# Side-chain edits at a nanobody interface with a biotin carboxyl carrier protein

The binder covered a surface made of a lysine–glycine loop, a neighboring strand rich in methionine and proline, and residues near the target's N-terminus. The target was the biotin carboxyl carrier protein subunit of acetyl-CoA carboxylase from Klebsiella pneumoniae, and the binder was a 119-residue nanobody. All structures and effects on binding described here were computed, and none was measured.

Target sequence: MSEVKSKVPGVVDEVKAAVGDKIEKGQPIVILEAMKMKMPVASPEAGVLKSLEVNAGDRVNPGMVLFEIAAE

Starting nanobody: QVQLQESGGGLVQAGGSLRLSCAASGSTDSIYEYGWYRQAPGKLRELVAAITSSGYTFYADSVKGRFTISRDNAKNTVYLQMNSLKAEDTAVYYCNADAYSGGEFYDYWGQGTQVTVSS

This is the structural model for those sequences.
Amino acid sequence: MSEVKSKVPGVVDEVKAAVGDKIEKGQPIVILEAMKMKMPVASPEAGVLKSLEVNAGDRVNPGMVLFEIAAE
Amino acid sequence: QVQLQESGGGLVQAGGSLRLSCAASGSTDSIYEYGWYRQAPGKLRELVAAITSSGYTFYADSVKGRFTISRDNAKNTVYLQMNSLKAEDTAVYYCNADAYSGGEFYDYWGQGTQVTVSS
């Protein structure tokens, strides 16, 4: 189980997967907009998207959990 | 323990091309995303392009259509093909790798390579 957290303050621009989806290592799950820059947040491991803690438009701060991956 | 070494920087005329390389060594299997960042004097470091282990690519709006990120998995090397270069592309370019191993996240950086675009 990995908890993927934001490294930066920003706004969620896009959510690219749904809870229950099978996820590949390196699959982008969330796109953040921080300081007018769009940044992908990819899954660190293959597995299943266990939880999704944010929606498009949500404001995030460093350390906030964005999503969790249940490892295969 | 990942080491990143950039190469391919230099001086080029506006409109020209360069290809940057980033060779990764060490625990490269733990890497799930590579990125190219750049930093011009007096500016913040910015993401230019990223490529993930699943092959997804991402580009800053300022370089879309001009720059292409790619990788050669057999060589553990990531490339940035930079075409139609402009003076505003002048910066130090840094290779970055995000890794996950043993339940922990790691962030690795190269030393940087200078790109100078003369107009």

Residues are numbered sequentially along each chain, not by an antibody scheme. Each variant carried one binder edit and was compared with the reference, the best design up to that point.

## The target loop around K25 and G26

The first variant carried Y32L in CDR1, where the tyrosine had packed against target K25, A42, S43 and P44. The edit was a heavy loser for predicted binding. No reliable pose emerged, so the leucine's contacts could not be assigned. Leucine is hydrophobic but shorter and branched, and it probably could not replace a flat ring that reached both the K25 loop and the P44 region.

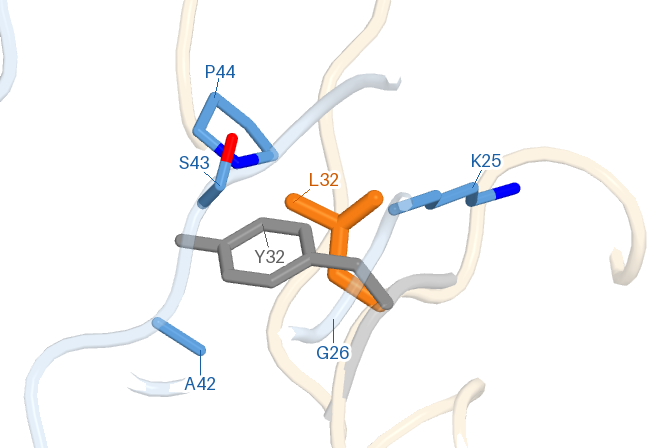
Y32L overlaid on the reference pose near target K25, A42, S43 and P44, with the old side chain in gray, the new one in orange and target residues in blue. Throughout, dashed lines are the polar contacts of just the one model drawn; a bond that most other predictions lack is treated as absent in the text.

S54K altered a CDR2 serine that had rested on target G26 and hydrogen-bonded to its backbone. This mutant was expected to bind less tightly than the reference. The lysine still touched G26 and formed a salt bridge with target E24, but the hydrogen bond was gone. An exposed charge pair was apparently a poor exchange for a short bond to the backbone.

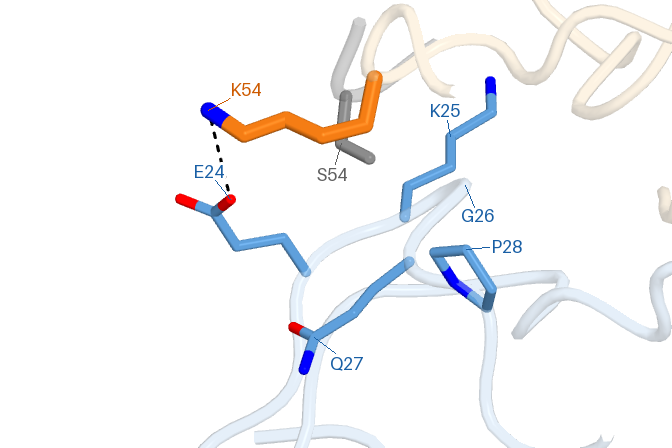
S54K beside target E24, K25, G26, Q27 and P28.

Y32E placed an acid at the site of the tyrosine lying against target K25 and A42 through P44. Predicted affinity was greatly reduced, and again the complex could not be modelled with confidence. The nearby target lysine evidently did not make a negative charge acceptable. Together with Y32L, this suggested a need for the ring's size and shape, and the starting design remained the reference.

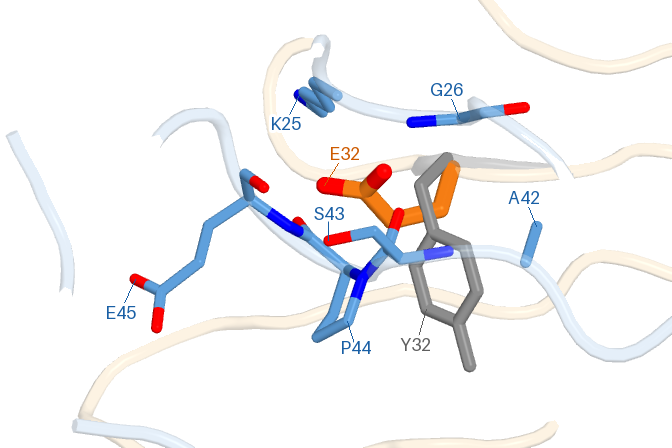
Y32E overlaid on the reference pose near target K25, A42, S43, P44 and E45.

## The methionine-rich strand and target K7

F58S removed a CDR2 phenylalanine that had covered target K38, M39 and P40. The edit boosted predicted affinity and was carried forward. The serine kept contact with P40 and hydrogen-bonded to the backbone of K38. Elsewhere, binder T52 reached target A42, and binder Y56 reached target I31 and P40. A small hydroxyl side chain suits the exposed edge of a strand, and removing the ring may also have let CDR2 settle closer.

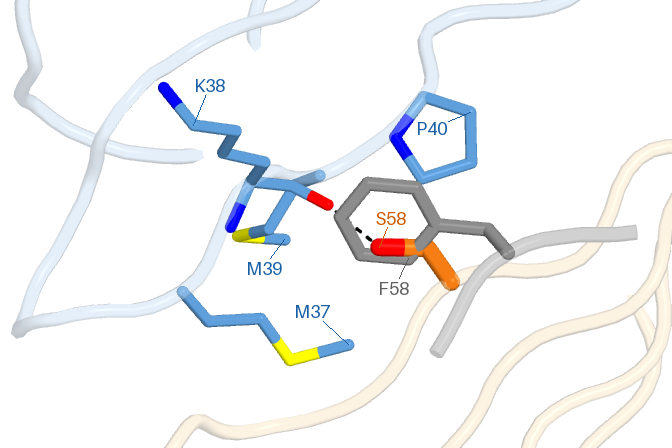
F58S alongside target M37, K38, M39 and P40.

D98Q neutralized a CDR3 aspartate that had formed a salt bridge with target K7. It strengthened the modelled interaction and joined F58S in the reference. The glutamine hydrogen-bonded to K7, while binder D107 took over the salt bridge. The lysine thus kept an acidic partner and gained a neutral one, which may have been a better arrangement than pairing with D98.

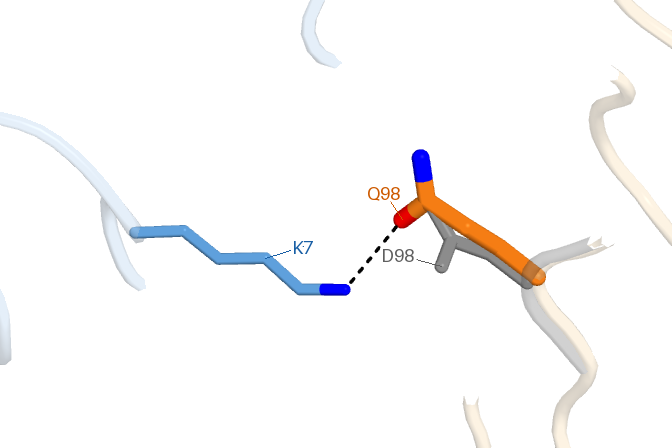
D98Q next to target K7.

A50M lengthened a CDR2 alanine whose only contact had been target P40. It was a winner for predicted binding, and the reference became F58S+D98Q+A50M. The methionine packed against target M37, M39 and P40, and binder L47 picked up target M35, although binder T52 lost contact with P40. A long, flexible, nonpolar side chain probably covered hydrophobic surface that alanine had been too short to reach.

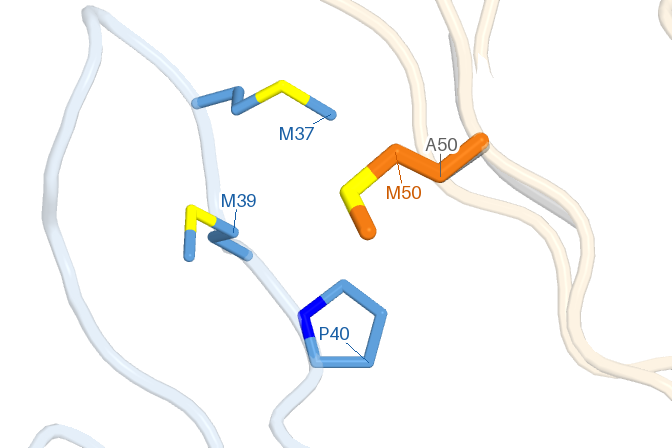
A50M against target M37, M39 and P40.

## Binder position 52 and the flanking loops

T52H replaced a CDR2 threonine that had hydrogen-bonded to the backbone of target G26 and packed on G26 and A42. The mutant was expected to bind far more weakly than the reference, and it yielded no dependable pose. Because glycine has no side chain, the binder could approach the target backbone closely here, and an imidazole ring was probably too bulky for that gap.

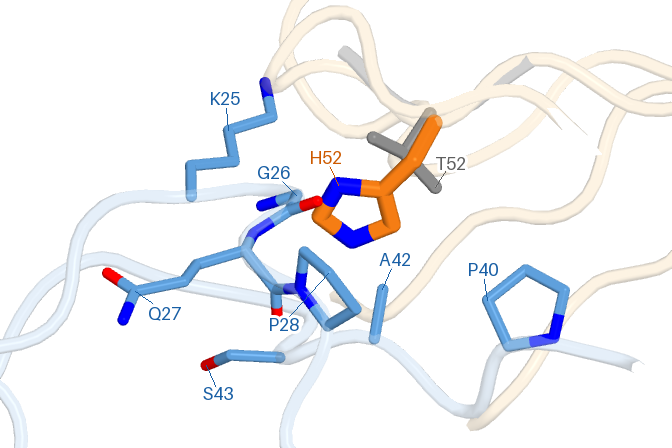
T52H overlaid on the reference pose among target K25, G26, P28, P40 and A42.

S30T added a methyl group to a CDR1 serine that had only grazed target K25. Predicted affinity was essentially unchanged, and the edit was not retained. The threonine made the same marginal contact, as might be expected of a conservative change at the rim of the interface.

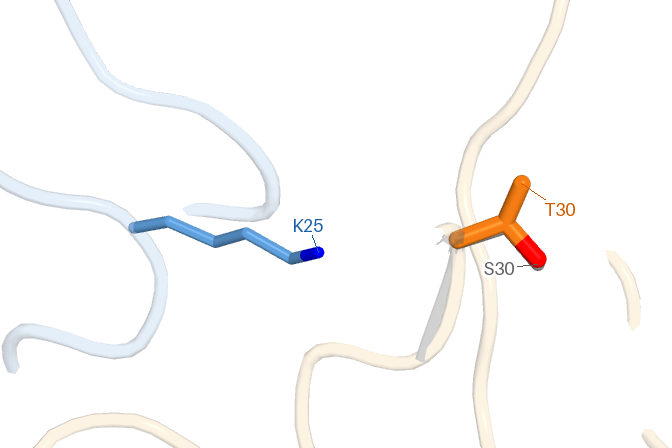
S30T near target K25.

Y100F removed the hydroxyl from a CDR3 tyrosine that had lain against target S2, P44 and E45. The edit spared predicted affinity without improving it, so the tyrosine stayed. Phenylalanine touched the same residues, suggesting that the ring supplied the useful packing and the hydroxyl added little.

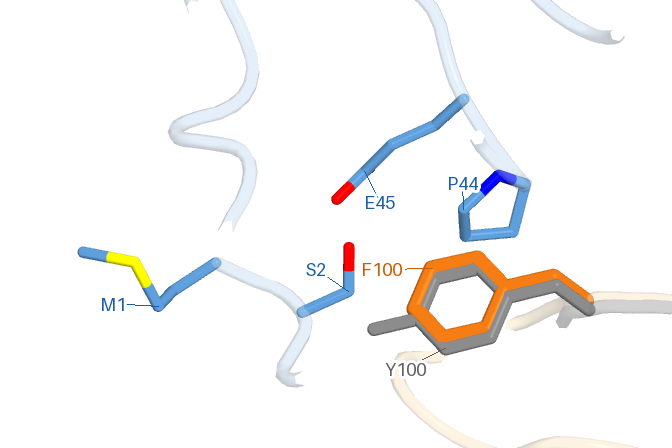
Y100F beside target M1, S2, P44 and E45.

## CDR2 and its surroundings

S58F restored the original phenylalanine in place of the serine that had bonded to the target K38 backbone and touched P40. It greatly weakened the modelled interaction. The ring now lay against target P28, I31 and P40, and the hydrogen bond disappeared. Binder L47 also lost target M35, binder M50 lost target M37, and binder T52 lost target A42. With M50 now present, the ring may have been crowded into a position that disturbed the surrounding fit. Serine was favored in both backgrounds tested.

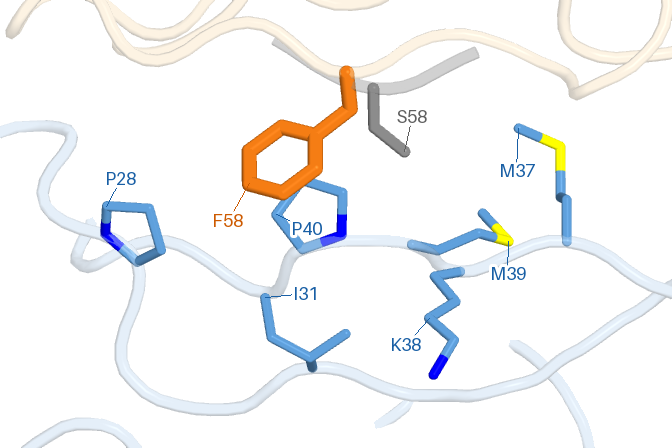
S58F among target P28, I31, M37, K38, M39 and P40.

S53D put an acid in place of a CDR2 serine that had hydrogen-bonded to the backbone of target K25. The edit was about neutral for predicted binding and was not kept. The aspartate packed against K25 with neither that bond nor a salt bridge, while binder T52 regained target P40. The new packing may have offset the loss, or the serine's bond may have contributed little.

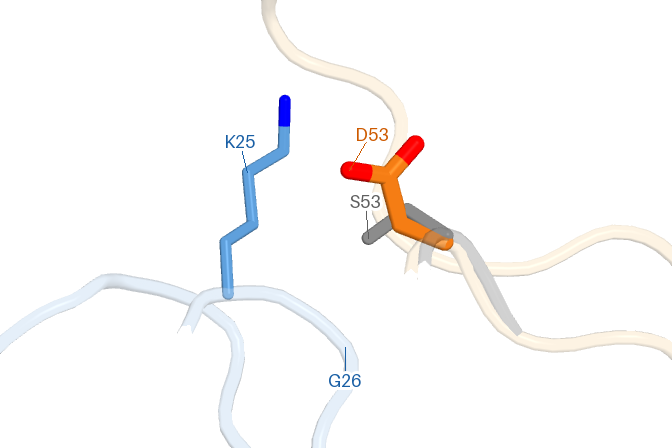
S53D next to target K25 and G26.

T52A trimmed the threonine that had bonded to the target G26 backbone and touched A42. This mutant was expected to bind much less tightly than the reference. Alanine still touched G26 but lost both the hydrogen bond and A42. Binder L47, M50 and S54 also lost their respective contacts with target M35, M37 and E24. Since both a larger and a smaller residue fared badly, threonine seemed to provide the size and hydroxyl needed to seat CDR2.

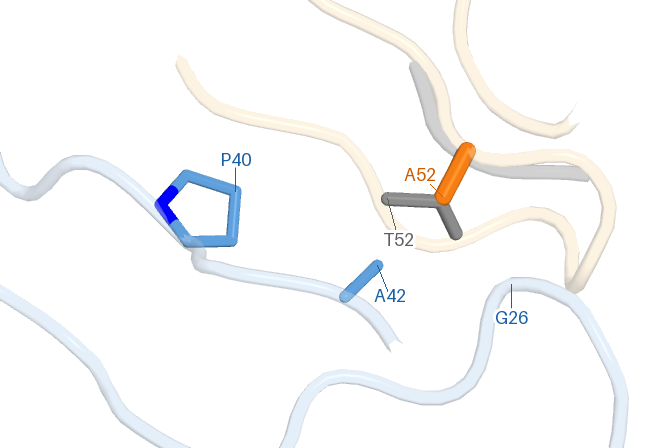
T52A near target G26, P40 and A42.

E33D shortened a CDR1 glutamate that had made only glancing contact with target P40 and A42. Predicted affinity stayed about the same, and the reference was unchanged. The aspartate had no stable contact with the target, while binder T52 gained target P40 and binder M50 lost target M37. Position 33 appeared peripheral, and the M37 contact alone was apparently not decisive.

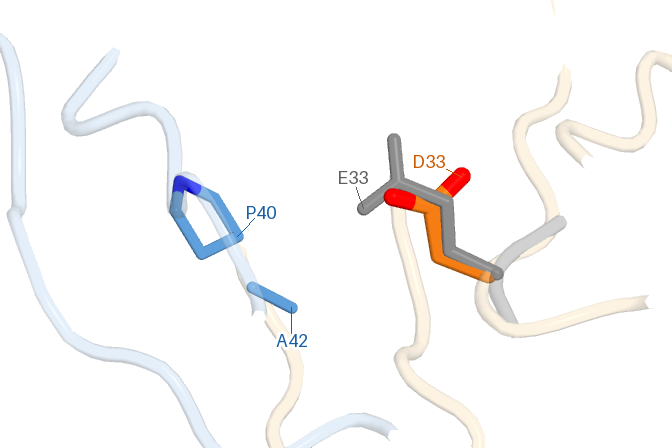
E33D near target P40 and A42.

S53W introduced an indole ring at the serine bonded to the target K25 backbone. The edit severely compromised predicted affinity, and no trustworthy pose was obtained. Aspartate had given up the same hydrogen bond at no evident cost, so bulk was the likelier cause. Tryptophan probably could not fit where the two loops met.

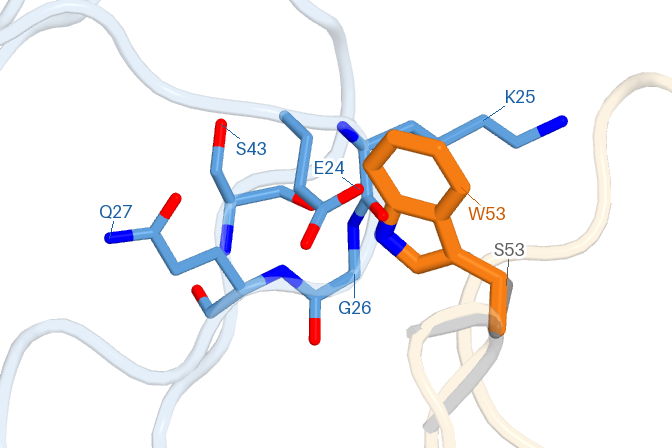
S53W overlaid on the reference pose near target E24, K25, G26, Q27 and S43.

S54G deleted a side chain that, in this reference, had packed on target E24 and G26, with the serine also bonded to the G26 backbone. It weakened the modelled interaction and was discarded. Glycine only brushed target K25 and G26 and may also have loosened the loop. Lysine and glycine had both lost the hydrogen bond, which pointed to that bond as the serine's main contribution.

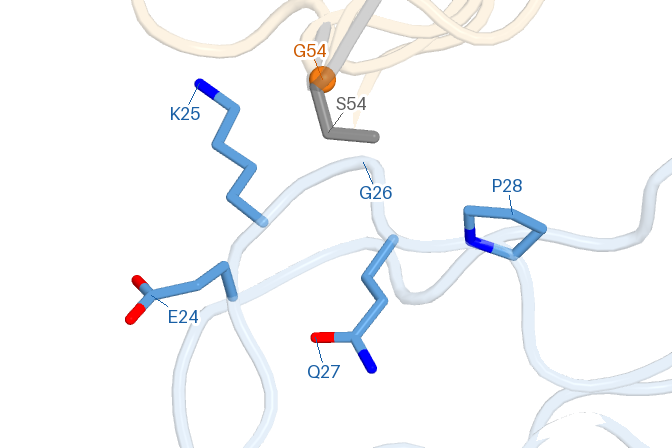
S54G beside target E24, K25, G26, Q27 and P28.

Y56R replaced a CDR2 tyrosine that had packed against target P28, I31 and P40. It was a heavy loser for predicted binding, leaving no credible pose to inspect. Aromatic rings pack well against prolines, and a flexible, charged arginine was probably ill suited to this nonpolar patch.

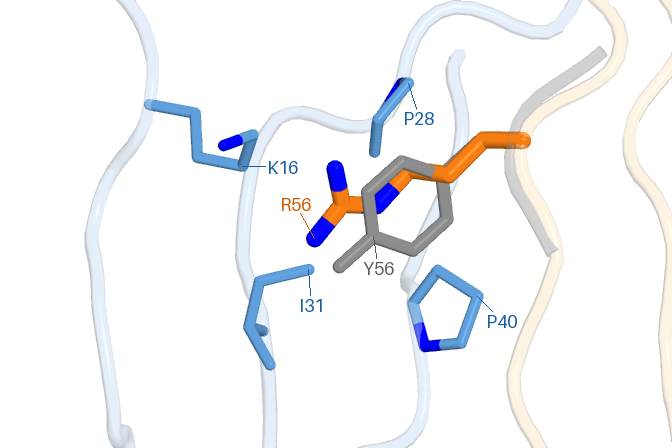
Y56R overlaid on the reference pose near target K16, P28, I31 and P40.

## The complete interface

The best design overall was F58S+D98Q+A50M. It was predicted to bind far better than the starting nanobody, and its interface was modelled with confidence.

Final nanobody: QVQLQESGGGLVQAGGSLRLSCAASGSTDSIYEYGWYRQAPGKLRELVAMITSSGYTSYADSVKGRFTISRDNAKNTVYLQMNSLKAEDTAVYYCNAQAYSGGEFYDYWGQGTQVTVSS

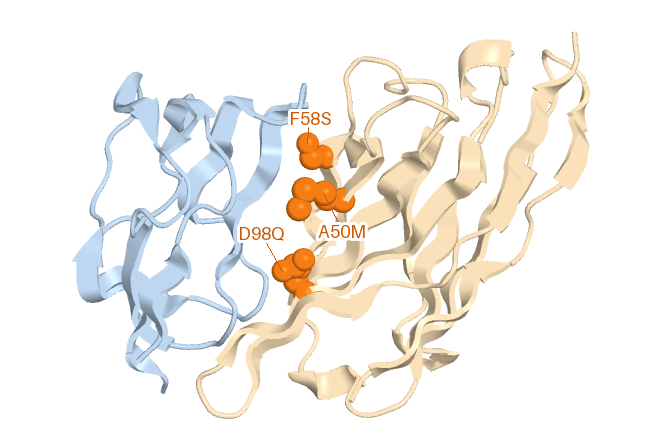
The final complex, with the target in pale blue, the binder in pale orange and the side chains that differ from the start as orange spheres.

Against the target's K25–G26 loop, the predictions favored compact polar side chains able to reach the backbone, especially binder T52 and S54. Position 53 accepted serine or aspartate. Binder D29 and I31 also hydrogen-bonded to target K25 through their own backbones, although neither was varied.

On either side, the predictions favored aromatic rings: binder Y32 against target K25 and P44, and binder Y56 against target P28, I31 and P40. Tyrosine and phenylalanine served about equally at binder position 100. Along the methionine-rich strand, they favored flexible hydrophobic packing from binder M50, next to L47, with a small serine at position 58 bonding to the target K38 backbone. Target K7 was better served by neutral Q98, with binder D107 nearby, than by D98.

The changes to avoid were large rings at binder positions 52, 53 and 58, loss of the hydroxyl at 52 or 54, and nonaromatic replacements at 32 or 56. Conservative edits at the peripheral positions 30 and 33 offered no predicted gain.